# Mutating a nanobody against a DsrE family protein

The surface this nanobody covers is formed mainly by helices and loops of a DsrE family protein from Reinekea. It mixes aromatic rings, prolines and small hydrophobic side chains with charged groups.

Target sequence: MQCNKVFAILSFALTAAVSAENLSPGIVTTSPYVAQIEAHTATELDHILQRVDSILKEEQSYSVSSPVALVLHGAEIQAFLKSNYQQNQALVDLAAKLDAYNAVEIQVCETWMRLNGVDHSQLPPFISTVPYGPAAEAALVDQGYEYF

Starting nanobody (VHH): QVQLVETGGGLVQAGGSLRLSCAASGRTSSILAMAWFRQAPGTEREFVALILRKGSTDYADSVKGRFVISRDNDKNMAYLQMNSLKSEDTAIYYCGASTSPRYVYQPNSGAYDYWGQGTQVTVSS

Modelled complex:
């Protein structure tokens, strides 16, 4: 009787979550996530990517329905320059892995690129771009993305 | 384990076109990237193009604008459309597949774990 009332209300609100029981093992999210990036350093970025990787390893799955969005608009972008790969190999390889499993979506600010003389060909093929990073992040939050 | 088989090579006149195909079989769900490399006599394997699982592509400068890589996920196929062929495109073309993220820096053939047998492309003047 008590379980029915709670589950009935929760089931109505979580109808999408109930249908998720047919999904393969892996990260199953009911709301999309955007990374909270404050320092915009390669170290902070690595820490965020390591968190995502740990979740995938714990789930023993590399299939997710909604990647974690990462909107980069500071100095951390330099870690992805092809010319800097030798110094950043572990970070870039981790990012490439997580992108290939659709665990992350890495977006780079075109305004930062323009101010720093960087064009798309200097970045790995898994990087997408947005016109202005801060506005793109705000738009994701307005769309209901939660901070990761 | 992944097997790759190339087809579509042959003899073509300069300015012509060819389309190479690479059929993947085995544990194809583990493939993160597929690529084309080429090797002329007396040279090392040279990166031509790659395509990621999600469809993103990258090209060597020497082929950019002339070659187009594509994939058909349902058929586990990768294709290389080669247009405006030049005599310097003459080589054995190899399909490679990577199951690790090392593919990121495409000039390195060591980033690819599986290879096909190669298919000869000869461009006559």
């Amino acid at each position: 009787m008590q379980c029915n009332k709670v589950f009935a209300i929760l089931s109505f609100a979580l109808t999408a979550a109930v249908s998720a029981e047919n999904l393969s093992p892996g990260i199953v999210t009911t709301s999309p996530y955007v990374a909270q990036i404050e320092a915009h350093t390669a170290t902070e970025l690595d820490h965020i990517l390591q968190r995502v990787d740990s979740i995938l390893k714990e789930e023993q799955s590399y299939s997710v329905s909604s990647p974690v969005a990462l909107v980069l608009h500071g100095a951390e972008i330099q870690a992805f320059l092809k010319s800097n790969y030798q110094q950043n190999q572990a970070l870039v390889d981790l990012a490439a892995k997580l992108d290939a499993y659709n665990a992350v979506e890495i977006q780079v600010c075109e305004t930062w690129m323009r101010l720093n003389g960087v064009d798309h060909s200097q970045l790995p093929p898994f990087i997408s771009t947005v016109p202005y990073g801060p506005a793109a992040e705000a738009a994701l939050v307005d769309q209901g993305y939660e901070y990761f | 384990q992944v097997q790759l088989v190339e087809t579509g090579g042959g003899l073509v006149q300069a300015g012509g076109s060819l389309r190479l195909s690479c059929a993947a079989s085995g544990r194809t769900s583990s493939i993160l990237a597929m690529a084309w490399f080429r090797q002329a006599p007396g040279t090392e394997r040279e990166f031509v193009a790659l395509i990621l699982r999600k469809g993103s592509t990258d090209y060597a400068d020497s082929v950019k604008g002339r070659f187009v890589i594509s994939r058909d996920n349902d058929k586990n196929m990768a294709y290389l459309q080669m247009n405006s062929l030049k005599s310097e495109d003459t080589a054995i073309y190899y399909c490679g597949a990577s199951t690790s993220p090392r593919y990121v820096y495409q000039p390195n053939s060591g980033a690819y774990d599986y290879w096909g047998q190669g298919t000869q492309v000869t461009v006559s003047s």

Residues are numbered sequentially along each chain, not by an antibody scheme. Every structure and change in binding here is predicted, not measured. All mutations are in the binder, and each design is built from and compared with the reference, the best design so far.

## L50F

Problem: What is the net effect on binding when the starting design receives L50F?

Solution: A predicted net loss. Binder L50, in CDR2, only grazes target P125, and with phenylalanine no reliable binding pose emerges. The larger ring may not fit here.

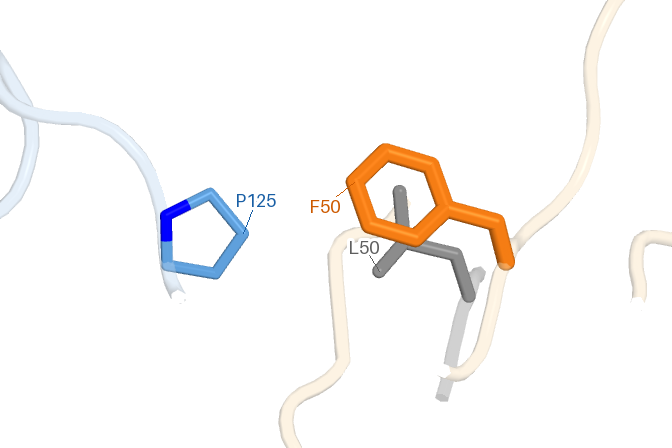
L50F beside target P125, with the old side chain gray, the new one orange and target residues blue. Each close-up shows one of several predicted models, with close polar atoms joined by dashes; the text goes by what most predictions agree on, which may be fewer bonds.

## R53K

Problem: Evaluate R53K against the reference.

Solution: It probably matches the reference, which stays. CDR2's R53 rests against target A100, whereas lysine finds no lasting partner. Meanwhile, binder Y103 gains a contact with target P125. The arginine contact seems either minor or compensated.

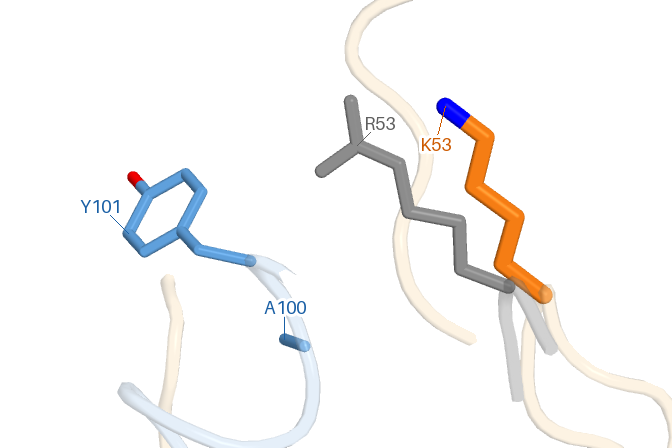
R53K with target A100 and Y101.

## L32I and K54T

Problem: Do L32I and K54T together make a weaker binder?

Solution: Yes, a weaker one is predicted. In the reference, CDR1's L32 lies against target Y101, and CDR2's K54 forms a salt bridge with target D99. The mutant cannot be placed with confidence. Threonine cannot supply that charge pair, but either mutation could be responsible.

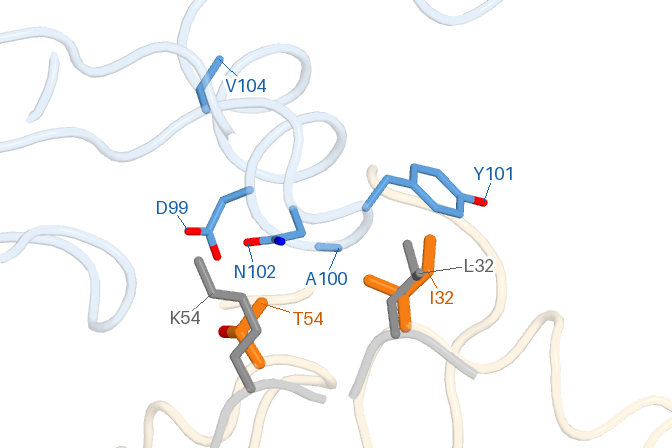
K54T and L32I with target D99, A100, Y101 and N102.

## P101M and N108G

Problem: Are P101M and N108G expected to increase affinity?

Solution: Yes, a large increase is expected, and this design becomes the reference. In CDR3, P101 touched target D93, while M101 lies against target A96 and K97. Flexible methionine plausibly suits the alanine methyl group and the lysine's hydrocarbon stem. Binder position 108 has no stable contact before or after.

Hydrogen bonds also appear from binder K54 to target N102, from binder S56 to the target P125 backbone, and from the binder Y103 backbone to target Y85. This design alone cannot divide the credit between the mutations.

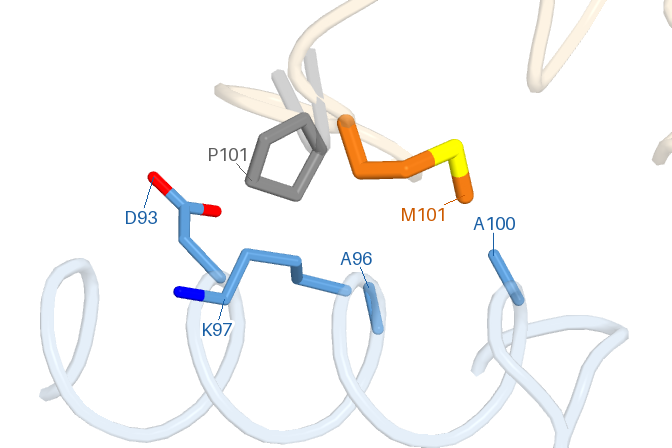
P101M with target D93, A96, K97 and A100.

## L32N

Problem: What net effect does L32N have on binding?

Solution: A large predicted loss. Binder L32 covers target A100 and Y101, but asparagine merely brushes A100. Binder L52 also leaves target P125 and F126, and binder Y103 loses its backbone bond to target Y85, although binder R102 now meets target D93. A polar amide seems a poor match for this hydrophobic spot.

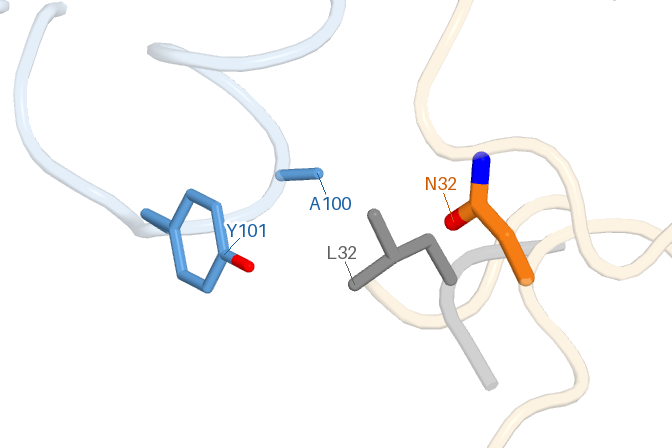
L32N with target A100 and Y101.

## Y103N

Problem: Assess how Y103N compares with the reference.

Solution: It probably falls far short. CDR3's Y103 leans on target Y85 and hydrogen-bonds through its backbone to target Y85 and D93. The asparagine variant has no dependable pose. Since asparagine has the same backbone groups, the cause may be an altered loop shape.

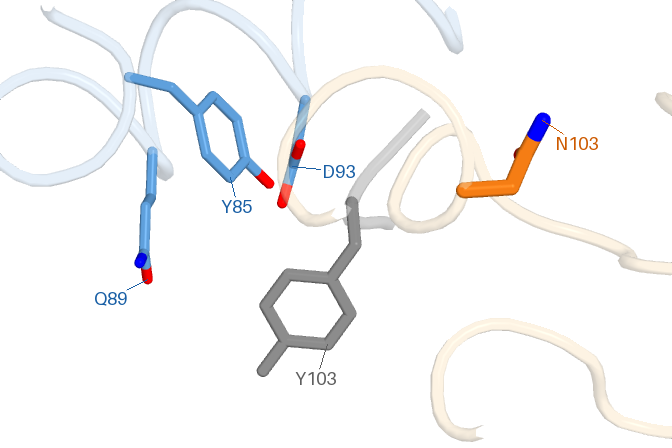
Y103N laid onto the earlier design's pose, with target Y85, Q89 and D93.

## L32F

Problem: Could you tell me whether L32F weakens binding?

Solution: Yes, modelled binding is much weaker. Phenylalanine keeps leucine's contact with target A100 but loses target Y101, and the binder shifts. Binder K54 gains a salt bridge to target E105, while binder Y105 leaves target P124. Hydrophobicity alone appears insufficient at position 32, where shape probably matters too.

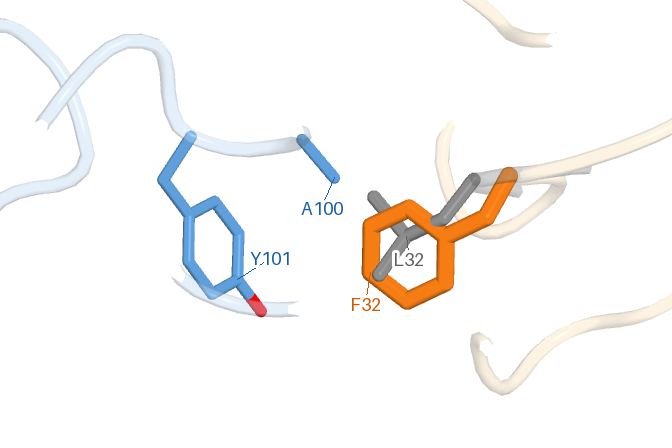
L32F with target A100 and Y101.

## L32F and Q106M

Problem: Should L32F with Q106M raise affinity?

Solution: No, a large decrease is expected. Binder F32 again reaches only target A100, and methionine gives up the contact that CDR3's Q106 made with target Y85. The K54 and Y105 changes seen with L32F recur, and binder Y103 trades its backbone bond to target Y85 for contact with target P125. L32F already fares badly alone, so the effect of Q106M is unclear.

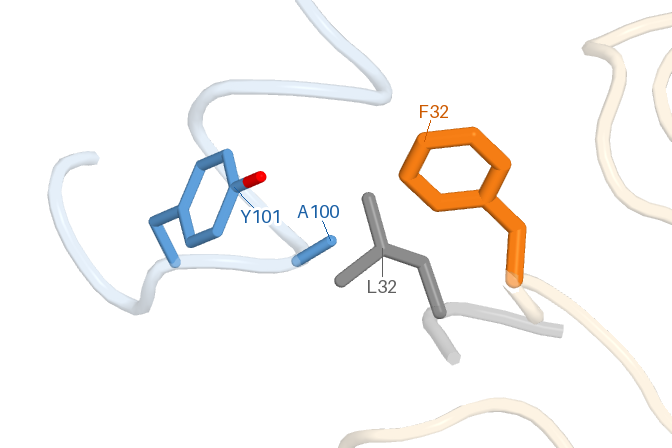
L32F in the double mutant, with target A100 and Y101.

## M101V

Problem: What happens to binding overall with M101V?

Solution: A large net loss is predicted. Binder M101 spans target A96 and K97, and valine yields no convincing complex. A short, beta-branched side chain probably cannot reach as far along the helix. Since G108 remains, methionine itself appears to matter.

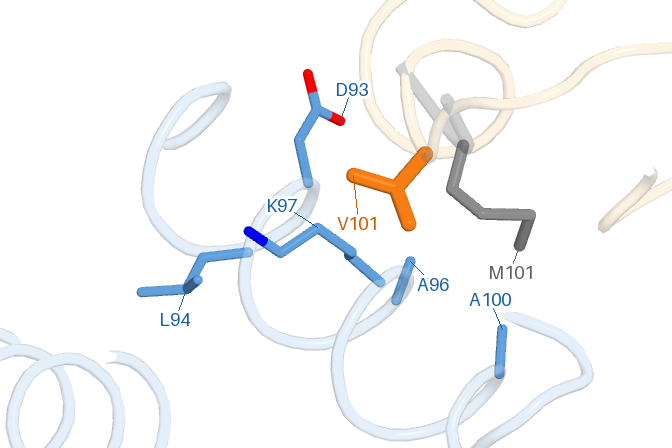
M101V laid onto the earlier design's pose, with target D93, A96, K97 and A100.

## S56V

Problem: Evaluate how S56V affects the binder.

Solution: It probably underperforms the reference by a wide margin. CDR2's S56 touches target P125 and hydrogen-bonds to its backbone. Valine keeps the touch but has no hydroxyl for the bond. Binder L52 also loses target P125 and F126, and binder K54 loses its bond to target N102, suggesting that serine helps seat the whole loop.

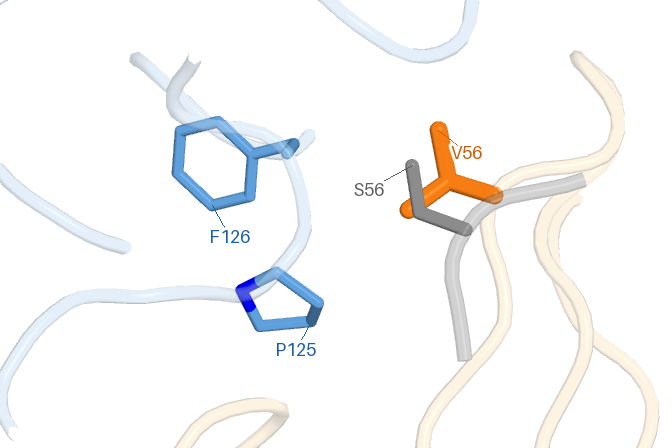
S56V with target P125 and F126.

## L32K

Problem: Might L32K make this a weaker binder?

Solution: Yes, far weaker by prediction. Where leucine sat against target A100 and Y101, lysine leaves the binder without a trustworthy pose. Placing a charge against these residues is probably costly.

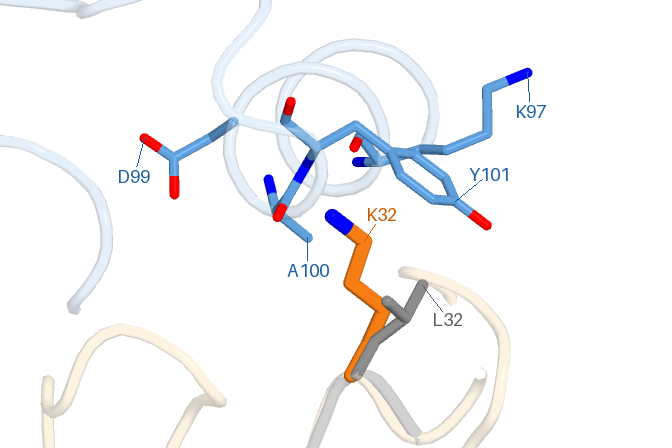
L32K laid onto the earlier design's pose, with target K97, D99, A100 and Y101.

## Y103K

Problem: Is Y103K expected to increase affinity?

Solution: No, little change is expected, and the reference keeps tyrosine. Lysine loses the ring's packing against target Y85 but preserves the backbone bonds to target Y85 and D93, while binder K54 gains a salt bridge to target E105. The ring thus seems dispensable. Lysine may support a loop shape that asparagine does not.

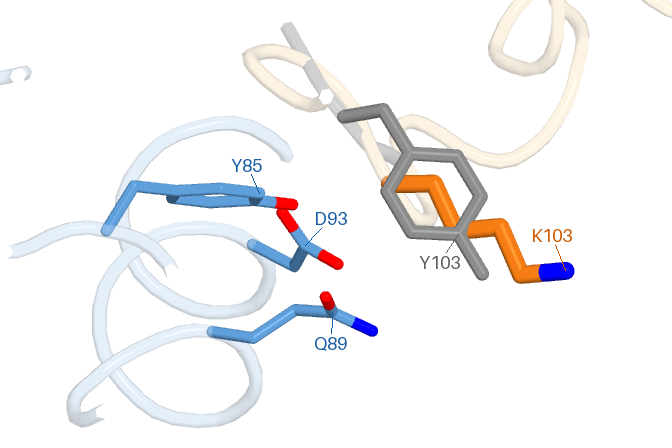
Y103K with target Y85, Q89 and D93.

## L32N and Y103N

Problem: What is the net effect of combining L32N and Y103N?

Solution: A large computed loss of binding. In the reference, these positions engage target A100 and Y101, and target Y85 and D93, respectively. The double mutant has no credible pose, consistent with the harm each mutation does alone.

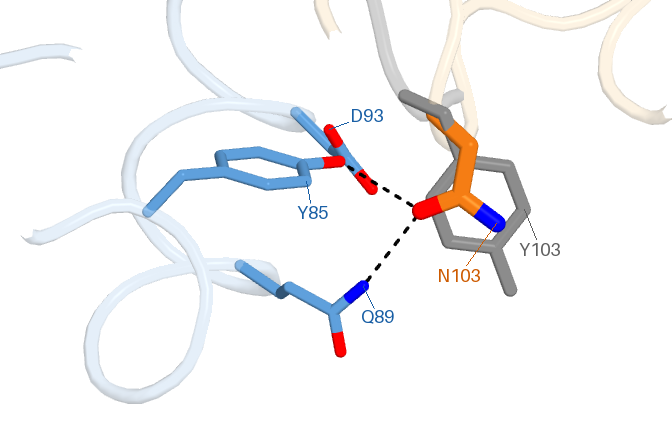
Y103N in the double mutant, with target Y85, Q89 and D93.

## K54M

Problem: Weigh K54M against the reference.

Solution: It probably does far worse. Binder K54 forms a salt bridge with target D99 and a hydrogen bond with target N102. With methionine, the binder's placement becomes uncertain. Methionine offers similar length without the ammonium group, so the charged tip is likely what counts.

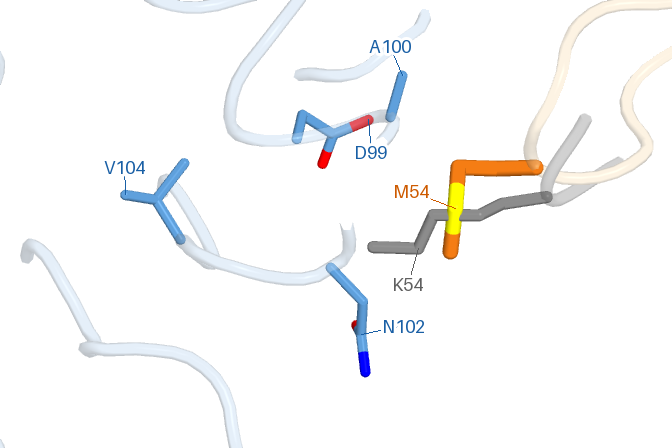
K54M with target D99, A100, N102 and V104.

## Y105R

Problem: Would you say Y105R weakens the binder?

Solution: Yes, predicted binding is much weaker. CDR3's Y105 nestles among target L81, K82, Y85 and P124, and hydrogen-bonds to the L81 backbone. Arginine gives no reliable complex. It probably fills this space poorly and brings a positive charge near target K82.

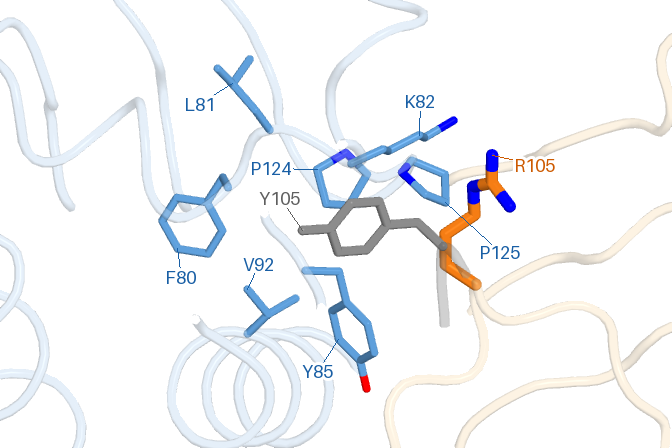
Y105R with target L81, K82, Y85, V92, P124 and P125.

## V104I

Problem: Is higher affinity expected from V104I?

Solution: Yes, an increase is expected, and this design becomes the reference. CDR3's V104 only skims target Y85, D93, A96 and F126, whereas I104 makes a backbone hydrogen bond to target Y85. Binder K54 gains a salt bridge to target E105, and binder Y103 stops packing against target Y85. The extra carbon may work indirectly, by adjusting how the loop sits.

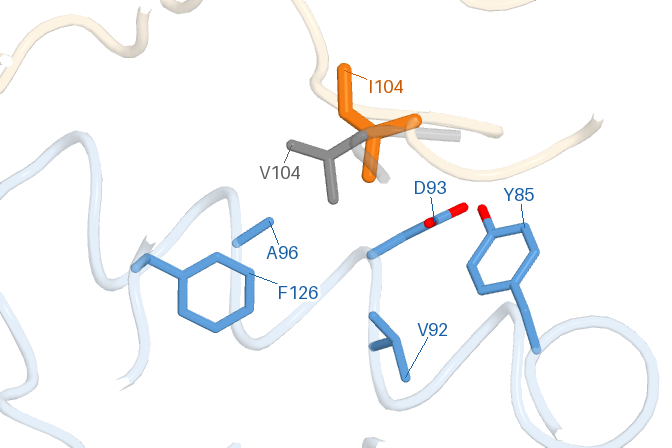
Binder V104I with target Y85, V92, D93, A96 and F126.

## L32V and S56V

Problem: What net change in binding follows from L32V with S56V?

Solution: A large predicted loss. Binder L32 contacts target A100 and Y101, and binder S56 bonds to the target P125 backbone. With both valines, no clear pose is found. S56V was harmful alone in an earlier reference, so the share due to L32V is unknown.

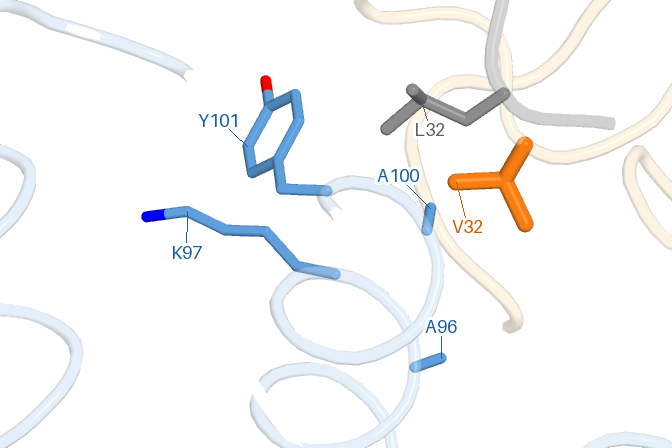
L32V with target A96, K97, A100 and Y101.

## Y105F

Problem: Evaluate Y105F relative to the reference.

Solution: It probably outperforms the reference, and replaces it. In the I104 design, binder Y105 sits against target Y85, V92, P124 and P125, without its earlier bond to target L81. Phenylalanine keeps those contacts and adds target F126. Removing a hydroxyl that lacks a target partner may let the ring settle better among hydrophobic neighbours.

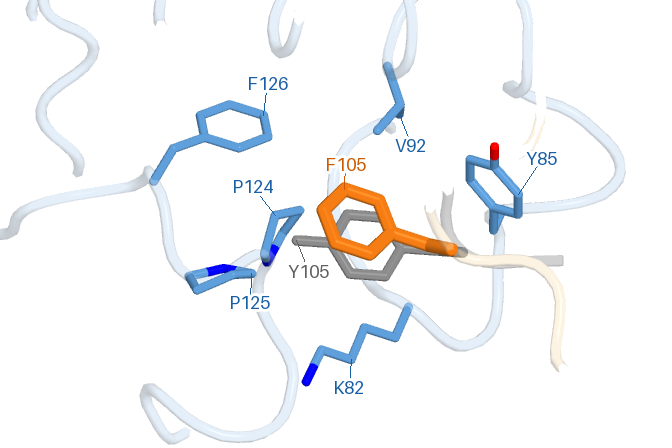
Y105F with target Y85, V92, P124, P125 and F126.

## P101M, V104I, Y105F and N108G together

The best design overall carries these four mutations. It is predicted to bind far better than the start, with a confidently modelled interface.

Final sequence: QVQLVETGGGLVQAGGSLRLSCAASGRTSSILAMAWFRQAPGTEREFVALILRKGSTDYADSVKGRFVISRDNDKNMAYLQMNSLKSEDTAIYYCGASTSMRYIFQPGSGAYDYWGQGTQVTVSS

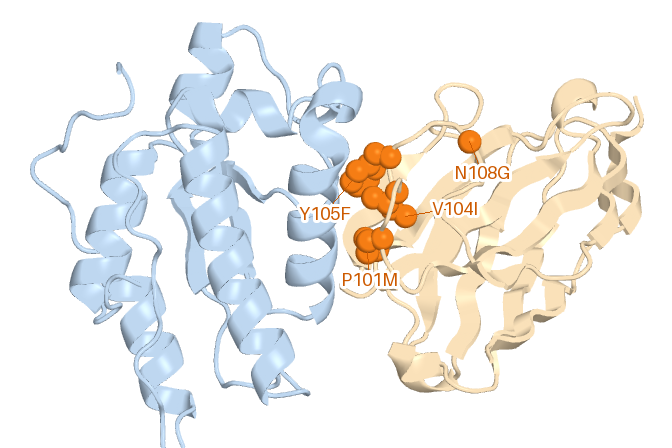
The final complex, with the target pale blue, the binder pale orange and side chains that differ from the start as orange spheres.

## What this target wants

In the binder's CDR3, the predictions favor methionine at 101 against target A96 and K97, and phenylalanine at 105 among target Y85, V92, P124, P125 and F126. Between them, binder positions 103 and 104 make backbone hydrogen bonds to target D93 and Y85. Tyrosine or lysine serves at 103, and isoleucine is preferred to valine at 104.

In CDR2, they favor specific polar partners: lysine at 54 for target D99 and N102, and serine at 56 for the target P125 backbone. Binder D58 also pairs with target K82, though no design tests it. In CDR1, they favor leucine at 32 against target A100 and Y101.

The predictions disfavor polar, charged or aromatic replacements for binder L32, phenylalanine at 50, loss of the charge at 54 or the hydroxyl at 56, valine at 101, asparagine at 103 and arginine at 105.